Mutating a minibinder against a Kosmotoga pacifica SLT domain protein

The target is the transglycosylase SLT domain-containing protein from Kosmotoga pacifica, or possibly one domain of it: MVRQDQIREWVQKVIVKPQPDADLMIAIATVESSLNPVAYNERTKAAGLFQLTPICLKDLRERFALPTDPFDPKQAAKSATVYVSWLMKQFPEDLTLVLASWNWRIENVRKWLKGEKELPEETRNFVHRVLSEWEKLKKEKEE

The starting minibinder is: NIEEAFSYAYRATELELDYQLYKLNEEEKEAKASGASGSRFREIEEGKAIVREMMKELKELKAAFDAAMAQ

Computed backbone of the complex, before any changes:
């Protein structure tokens, strides 16, 4: 399993604006893969520490010039950080929308916000689990 | 347009309130597991009631908005 401090180090070295909180990225990885760098979902083809899908990998390559091996946890963490930073630009101060867009793609979230689609229960659960994990990590640091 | 702006605000607020209720449900599970006091459970239920009332008010606001736009 990948350690939380490894993810924190990799995330903090990515130069982006806005910079995602490293504990938020740890929370995403925890919910996606339980920090397993070789996790693989046969149905969705989601791969690695951040469960990067073929669609997300294509977008990373084409939009961000980041060809990414999803099973390399360092590459995955850096690319996921860039992607989340981009989502944060799209929904400033709306972290629930950022997380929904990570799970369900921004195009679908925008249709949902217009009332044209319904938010999947899976996406709602993902948002809840990540935010809960993130608050837990912040609370542990305060103790 | 005003309808899209309202839809955005409504759905973003709804998702935030869903999360607040989710957190309270998780707190209840933790309280059960730890053998917490009856006063802790009452506190959690009071919080849920507040969130549910806010959800109701949000739905009423949507209904009022939809009625106004139909005129």
């Amino acid at each position: 399993m990948v350690r939380q401090d490894q993810i924190r180090e990799w995330v903090q070295k990515v130069i982006v604006k806005p910079q995602p909180d490293a504990d938020l990225m740890i929370a995403i990885a925890t919910v996606e893969s339980s920090l397993n760098p070789v996790a693989y979902n046969e149905r969705t083809k989601a791969a690695g520490l951040f469960q990067l899908t073929p669609i997300c990998l294509k977008d990373l390559r084409e939009r961000f010039a980041l060809p990414t091996d999803p099973f390399d946890p360092k590459q995955a963490a850096k690319s996921a950080t860039v992607y989340v930073s981009w989502l944060m630009k799209q929904f400033p101060e709306d972290l629930t929308l950022v997380l929904a867009s990570w799970n369900w793609r921004i195009e679908n979230v925008r249709k949902w916000l217009k009332g044209e689609k319904e938010l999947p229960e899976e996406t709602r659960n993902f948002v809840h689990r990540v935010l809960s994990e993130w608050e837990k990590l912040k609370k542990e640091k305060e103790e | 347009n005003i309808e899209e702006a309202f839809s955005y605000a409504y759905r973003a607020t709804e998702l935030e309130l869903d999360y607040q209720l989710y957190k309270l449900n998780e707190e209840e599970k933790e309280a059960k597991a730890s053998g917490a006091s009856g006063s802790r459970f009452r506190e959690i239920e009071e919080g849920k009631a507040i969130v549910r009332e806010m959800m109701k008010e949000l739905k009423e606001l949507k209904a009022a908005f939809d009625a106004a736009m139909a005129q």

All structures here are computed, and whether a mutation strengthens, weakens or preserves binding is likewise predicted rather than measured.

The first step is L15I. Relative to the parent, meaning the best design so far, it is predicted to bind much worse. Leu15, on the binder's first helix, packs against the target's Thr96 and Trp112, whereas the isoleucine variant cannot be placed reliably on the target. The two side chains are the same size, so shape is the likely problem: isoleucine branches at the beta carbon, close to the backbone.

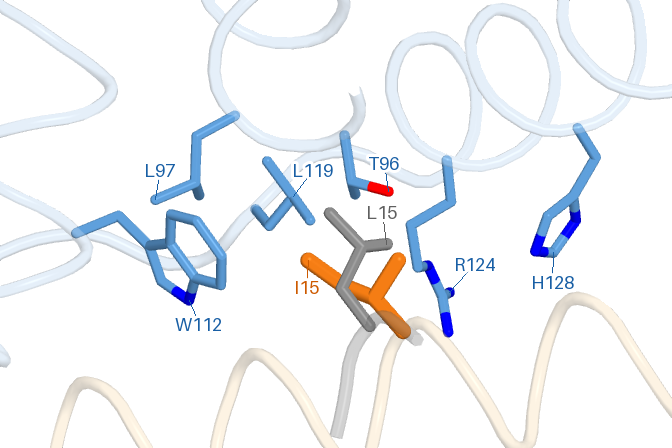
L15I near the target's Thr96, Trp112 and Leu119, with the old side chain gray, the new one orange and target residues blue. Here and below, any dashes link polar atoms that lie close in one sampled model; a bond that most other predictions lack is treated as absent in the text.

Introducing L15E is predicted to lower binding sharply, and it gives no trustworthy model of the complex. A carboxylate in place of the binder's leucine would have to shed water to lie against the target's Trp112 ring, which is probably a poor trade.

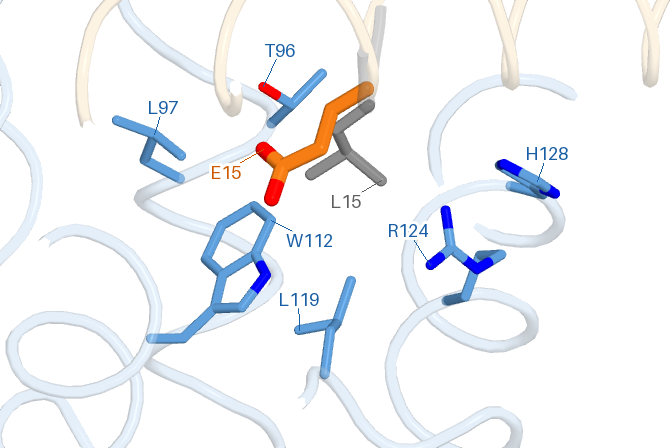
L15E laid onto the parent's pose, with the target's Thr96, Leu97 and Trp112.

With R11V, the binder is expected to bind the target far less readily. Its Arg11 lies against the target's Trp112 and Leu113 and hydrogen bonds to the Trp112 backbone. Valine touches both residues but cannot make that bond, and the binder's Tyr8 also loses contact with Leu113. A few new contacts elsewhere do not compensate, which suggests that a short, beta-branched side chain suits this spot poorly.

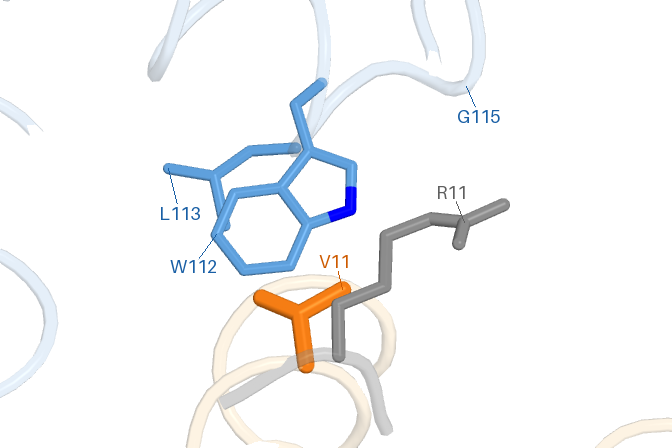
R11V beside the target's Trp112, Leu113 and Gly115.

Next is L15V, predicted to be a much worse binder. Again no dependable pose emerges. Valine shares isoleucine's early branch and has less reach toward the target's Thr96 and Trp112, so being hydrophobic does not seem to be enough at binder position 15.

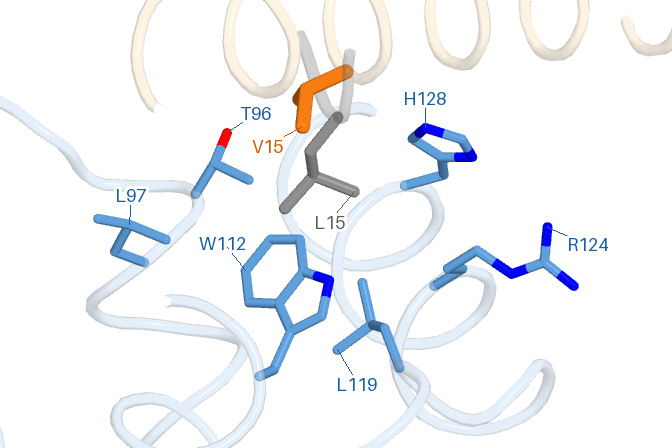
L15V among the target's Thr96, Trp112 and Leu119.

Compared with the parent, still the starting design, A12R is predicted to bind better. The binder's Ala12 only grazes the target's Leu97 and Leu113. Arginine extends along Asp94, Thr96 and Leu97 and forms a salt bridge with Asp94, so a nearly idle position now offers both packing and a complementary charge, the likely source of the gain. The binder's Tyr8 gives up its own hydrogen bond to Asp94, while its Arg11 picks up a salt bridge with the target's Glu118 and its Leu15 reaches the target's Leu119. A12R is carried forward.

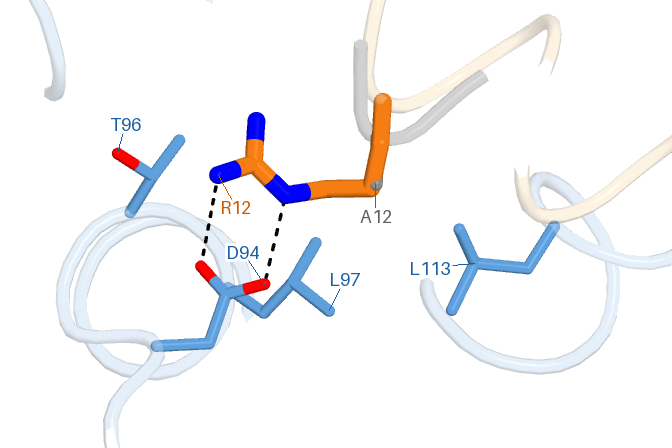
A12R with the target's Asp94, Thr96, Leu97 and Leu113.

Making the Y19L mutation is predicted to lower binding. The binder's Tyr19 packs on the target's His128 and Leu131, and its hydrogen bonds include one to Glu135 and one to the backbone of Ser132. Leucine retains the packing but none of the hydrogen bonds. This stretch of target helix appears to reward a ring with a polar tip, so the tyrosine stays.

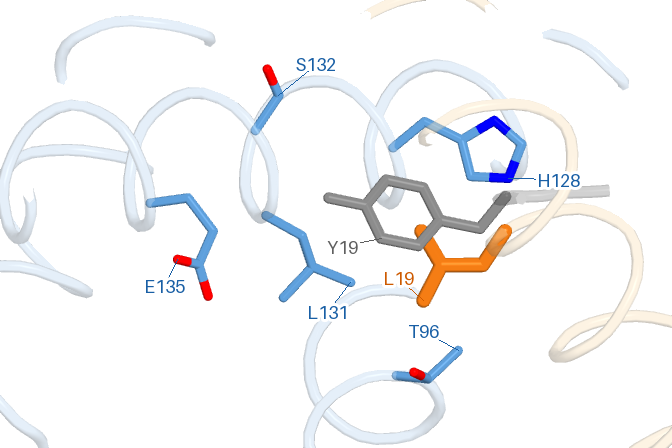
Y19L facing the target's His128, Leu131, Ser132 and Glu135.

With R11M and R12S together, the binder is expected to bind less readily. Methionine still lies on the target's Trp112 and Leu113, but loses the Trp112 backbone bond and the Glu118 salt bridge. Serine touches the target's Leu97 and hydrogen bonds to Asp94, replacing a salt bridge and broader packing. The binder's Tyr8 also comes away from Leu113. Either mutation could be responsible, and neither is kept.

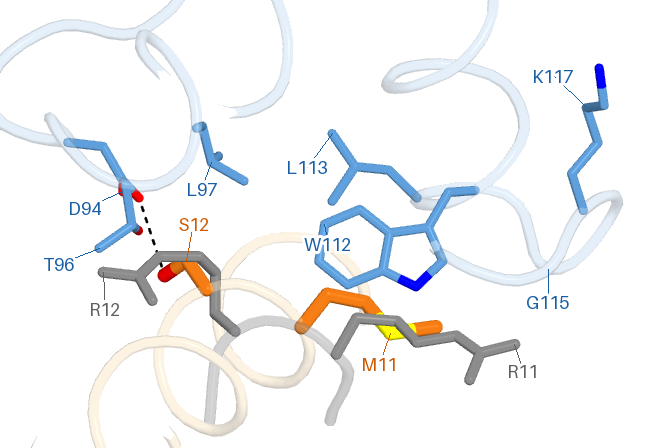
R11M and R12S with the target's Asp94, Leu97, Trp112 and Leu113.

Then come R11I and R12H, computed to make a far worse binder. The complex cannot be modelled with confidence, so there are no new contacts to read. Isoleucine at binder position 11 recalls the beta-branched valine, and histidine at 12 is shorter than arginine and mostly uncharged, presumably a poorer partner for the target's Asp94. Their effects cannot be separated.

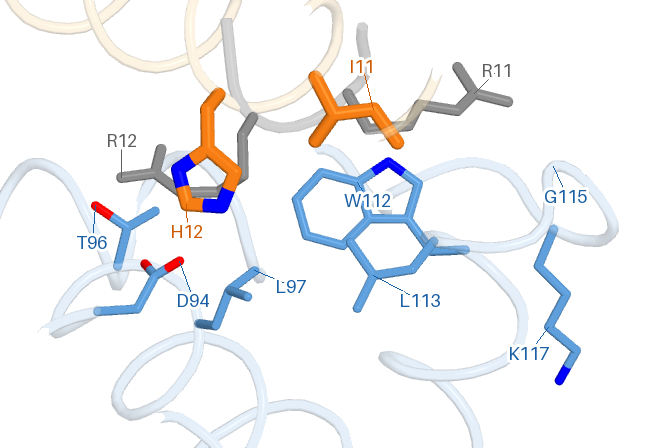
R11I and R12H near the target's Asp94, Thr96, Trp112 and Leu113.

Relative to the parent, Y22E is expected to bind much worse. The binder's Tyr22 rests against the target's His128, and with glutamate there the model finds no convincing placement. One might expect an acid to do well near a histidine and the target's Arg129, but the broad face of the ring seems to matter more.

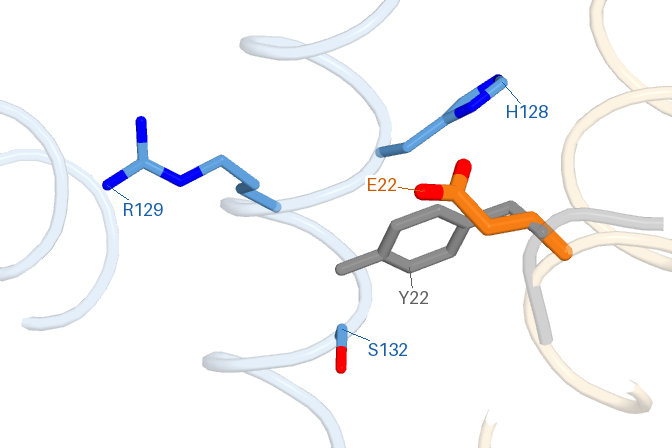
Y22E beside the target's His128, Arg129 and Ser132.

Introducing R11F with D18S is predicted to raise binding. Phenylalanine gives up arginine's polar contacts but covers the target's Trp112, Leu113 and Gly115. At binder position 18, aspartate's salt bridge with the target's Arg124 gives way to serine hydrogen bonds with both Arg124 and His128, and the binder's Glu14 takes over the salt bridge. The gain could come from the aromatic packing, the rearranged polar network or both. The pair joins Arg12 in the new parent.

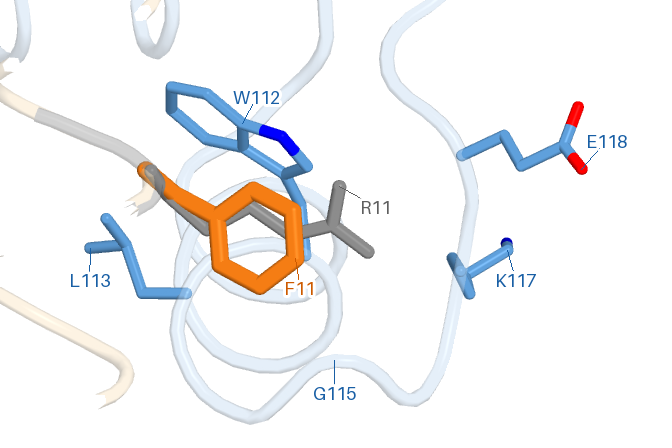
R11F with the target's Trp112, Leu113, Gly115 and Glu118.

With Y22E placed on this new parent, the binder is expected to bind far less readily. The tyrosine that lay against the target's His128 is gone, and once more the pose is unreliable. The changes at binder positions 11 and 18 apparently do not make that ring dispensable.

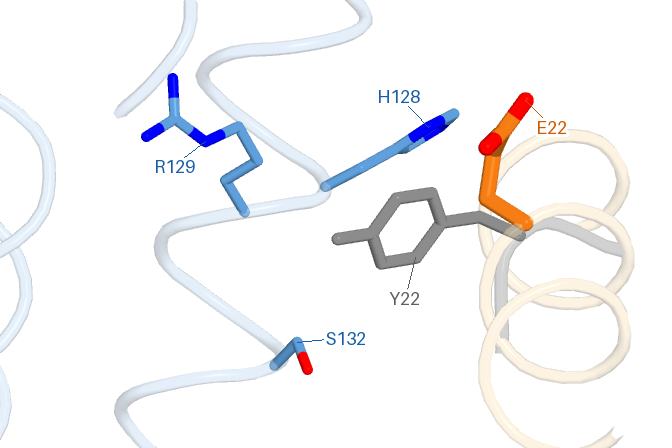
Y22E laid onto the parent's pose, with the target's His128, Arg129 and Ser132.

The next step pairs F11Y with L15R: a much worse binder by prediction, and one with no credible pose. Both parent residues pack on the target's Trp112. Tyrosine adds only a hydroxyl, whereas arginine brings a charge to the position where glutamate fared badly. That makes L15R the likelier culprit, though the step does not isolate it.

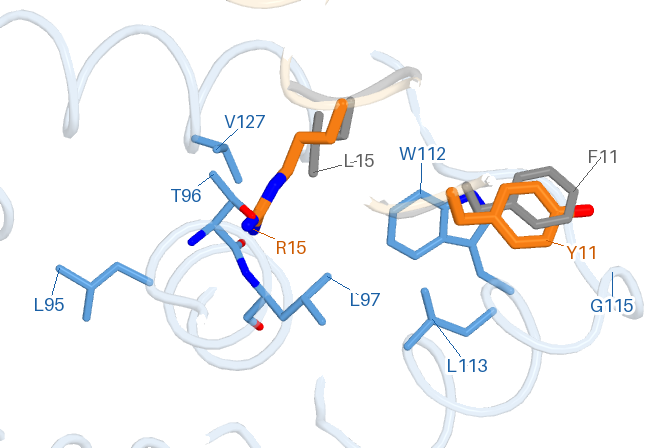
F11Y and L15R laid onto the parent's pose, near the target's Thr96, Trp112 and Leu113.

Compared with the parent, F11Q is predicted to bind better. Glutamine loses the ring's contact with the target's Gly115, but still packs on Trp112 and Leu113 and adds a hydrogen bond to Trp112. Nearby, the binder's Ser7 gains bonds to the target backbone at Lys114 and Gly115, and its Arg12 gains one to the target's Thr96. A slim side chain with a polar end may let this part of the helix settle better against the target. Gln11 is carried forward with Arg12 and Ser18.

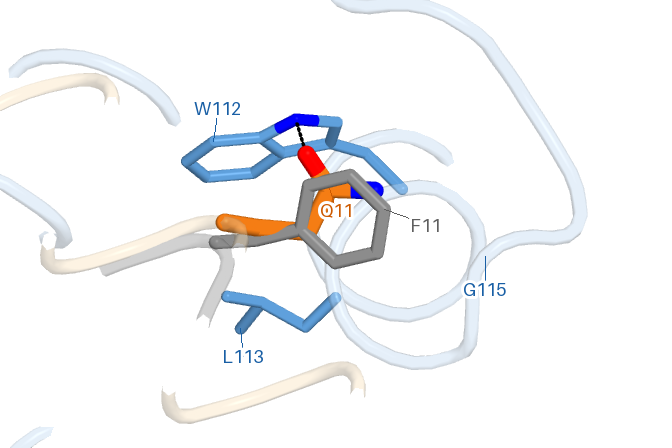
F11Q against the target's Trp112, Leu113 and Gly115.

Introducing S7Y is predicted to weaken binding. The binder's Ser7 hydrogen bonds to the target backbone at Leu113, Lys114 and Gly115, where a helix runs out into a loop. Tyrosine keeps only the packing against Lys114. Its hydroxyl is presumably too far from the binder's backbone to stand in for serine's, and the mutation is dropped.

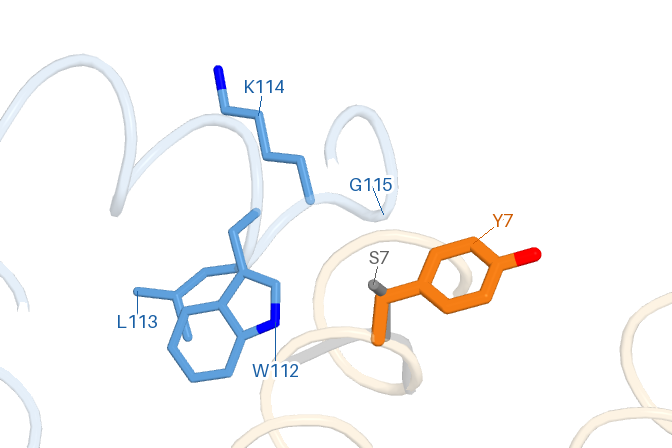
S7Y next to the target's Leu113, Lys114 and Gly115.

With L15W and S18R, the binder is expected to bind far less readily, and its position on the target becomes uncertain. Tryptophan may be too large for the space the binder's Leu15 fills among the target's Thr96, Trp112 and Leu119. Arginine replaces a serine bonded to the target's Arg124 and His128 and brings like charges together. Either could be enough.

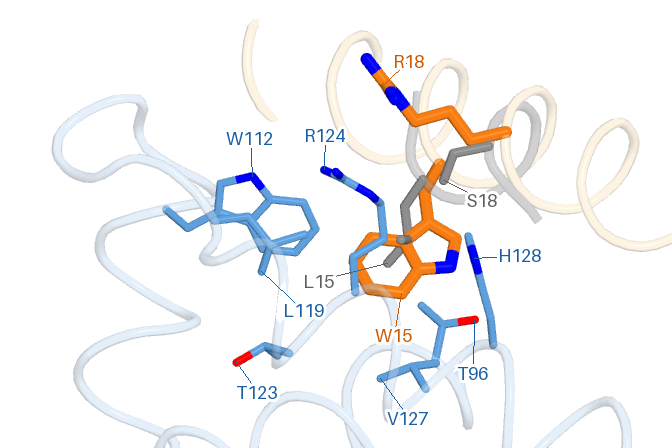
L15W and S18R among the target's Trp112, Leu119, Arg124 and His128.

Y22K follows, modelled as a much worse binder. In this parent, Tyr22 packs on both His128 and Arg129 of the target, while lysine holds on to His128 alone. Further along the helix, the binder's Arg12 loses the target's Thr96. Since both charges fare badly at position 22, the missing ring is the simplest explanation, although repulsion from Arg129 may contribute here.

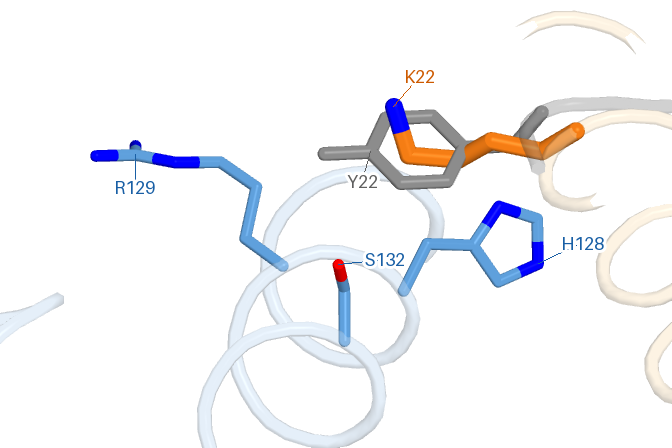
Y22K with the target's His128, Arg129 and Ser132.

Relative to the parent, L15F is expected to bind about the same. Phenylalanine keeps leucine's contacts with the target's Thr96, Trp112 and Leu119 and extends to Arg124, Val127 and His128. Meanwhile the binder's Arg12 loses its hydrogen bond to Thr96 and its packing on the target's Asp94, which may offset the added surface. Like leucine, phenylalanine is nonpolar and branches only at the gamma carbon, plausibly why it is tolerated. The parent keeps Leu15.

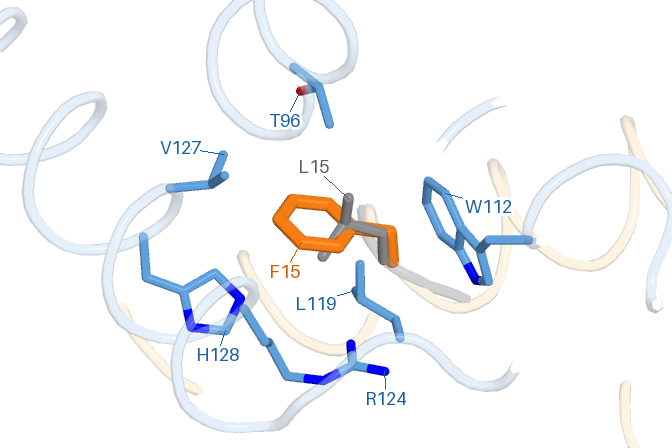
L15F among the target's Thr96, Trp112, Leu119, Val127 and His128.

Introducing E4D with L15Q is predicted to lower binding steeply, and no reliable complex results. Aspartate shortens the binder's Glu4, which lies against the target's Lys114, and glutamine puts a polar amide in the hydrophobic site by the target's Trp112. The other results at position 15 point toward the glutamine, but neither mutation is tested alone.

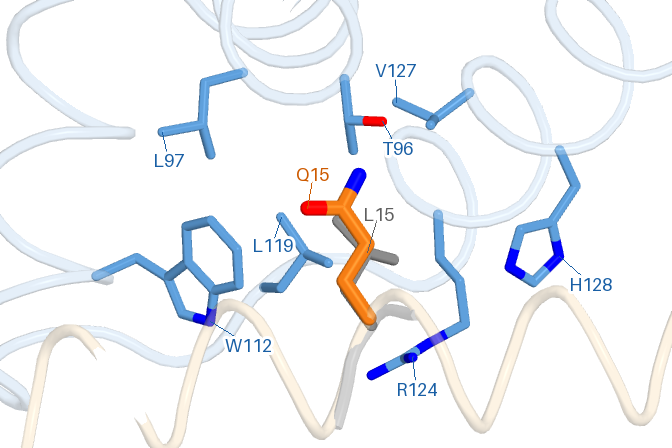
L15Q laid onto the parent's pose, with the target's Thr96, Trp112 and Leu119.

The best design overall carries R11Q, A12R and D18S. It is predicted to bind far better than the start, with a confidently modelled interface, and its sequence is: NIEEAFSYAYQRTELELSYQLYKLNEEEKEAKASGASGSRFREIEEGKAIVREMMKELKELKAAFDAAMAQ

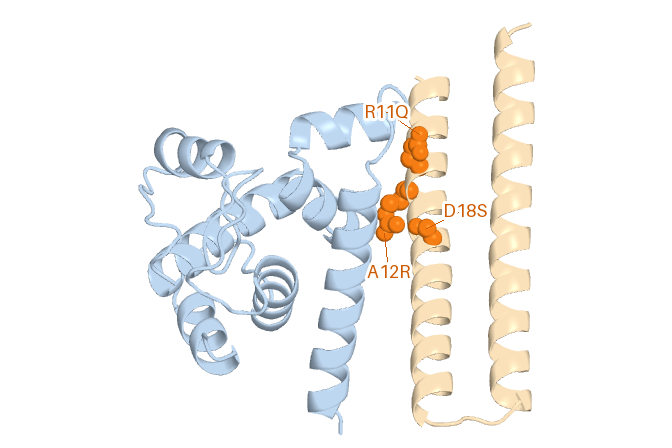
The final complex, with the target pale blue, the binder pale orange and the side chains that differ from the start as orange spheres.

For this target, the predictions favor a single helix with a hydrophobic center and well-placed polar contacts on either side. At the center, binder position 15 wants leucine, or about equally phenylalanine, against the target's Thr96, Trp112 and Leu119. Beta-branched residues and glutamate do badly there, as do arginine, glutamine and tryptophan, though those three appear only alongside other mutations.

Toward the start of the helix, the models prefer a small serine at binder position 7 for the target backbone from Leu113 to Gly115, with the binder's Tyr8 against Leu113. Position 11 does best with glutamine, which both packs on and bonds to the target's Trp112, and beta-branching is best avoided there too. Position 12 favors arginine, long enough to lie along the target's Thr96 and Leu97 and pair with Asp94.

In the other direction, the binder's Glu14 and Ser18 engage the target's Arg124, although serine's own benefit is never isolated, and the binder's Lys23 pairs with the target's Glu135. The predictions favor keeping both tyrosines around the target's His128: Tyr19 for packing and for hydrogen bonds that leucine cannot supply, and Tyr22 for a ring that neither glutamate nor lysine replaces.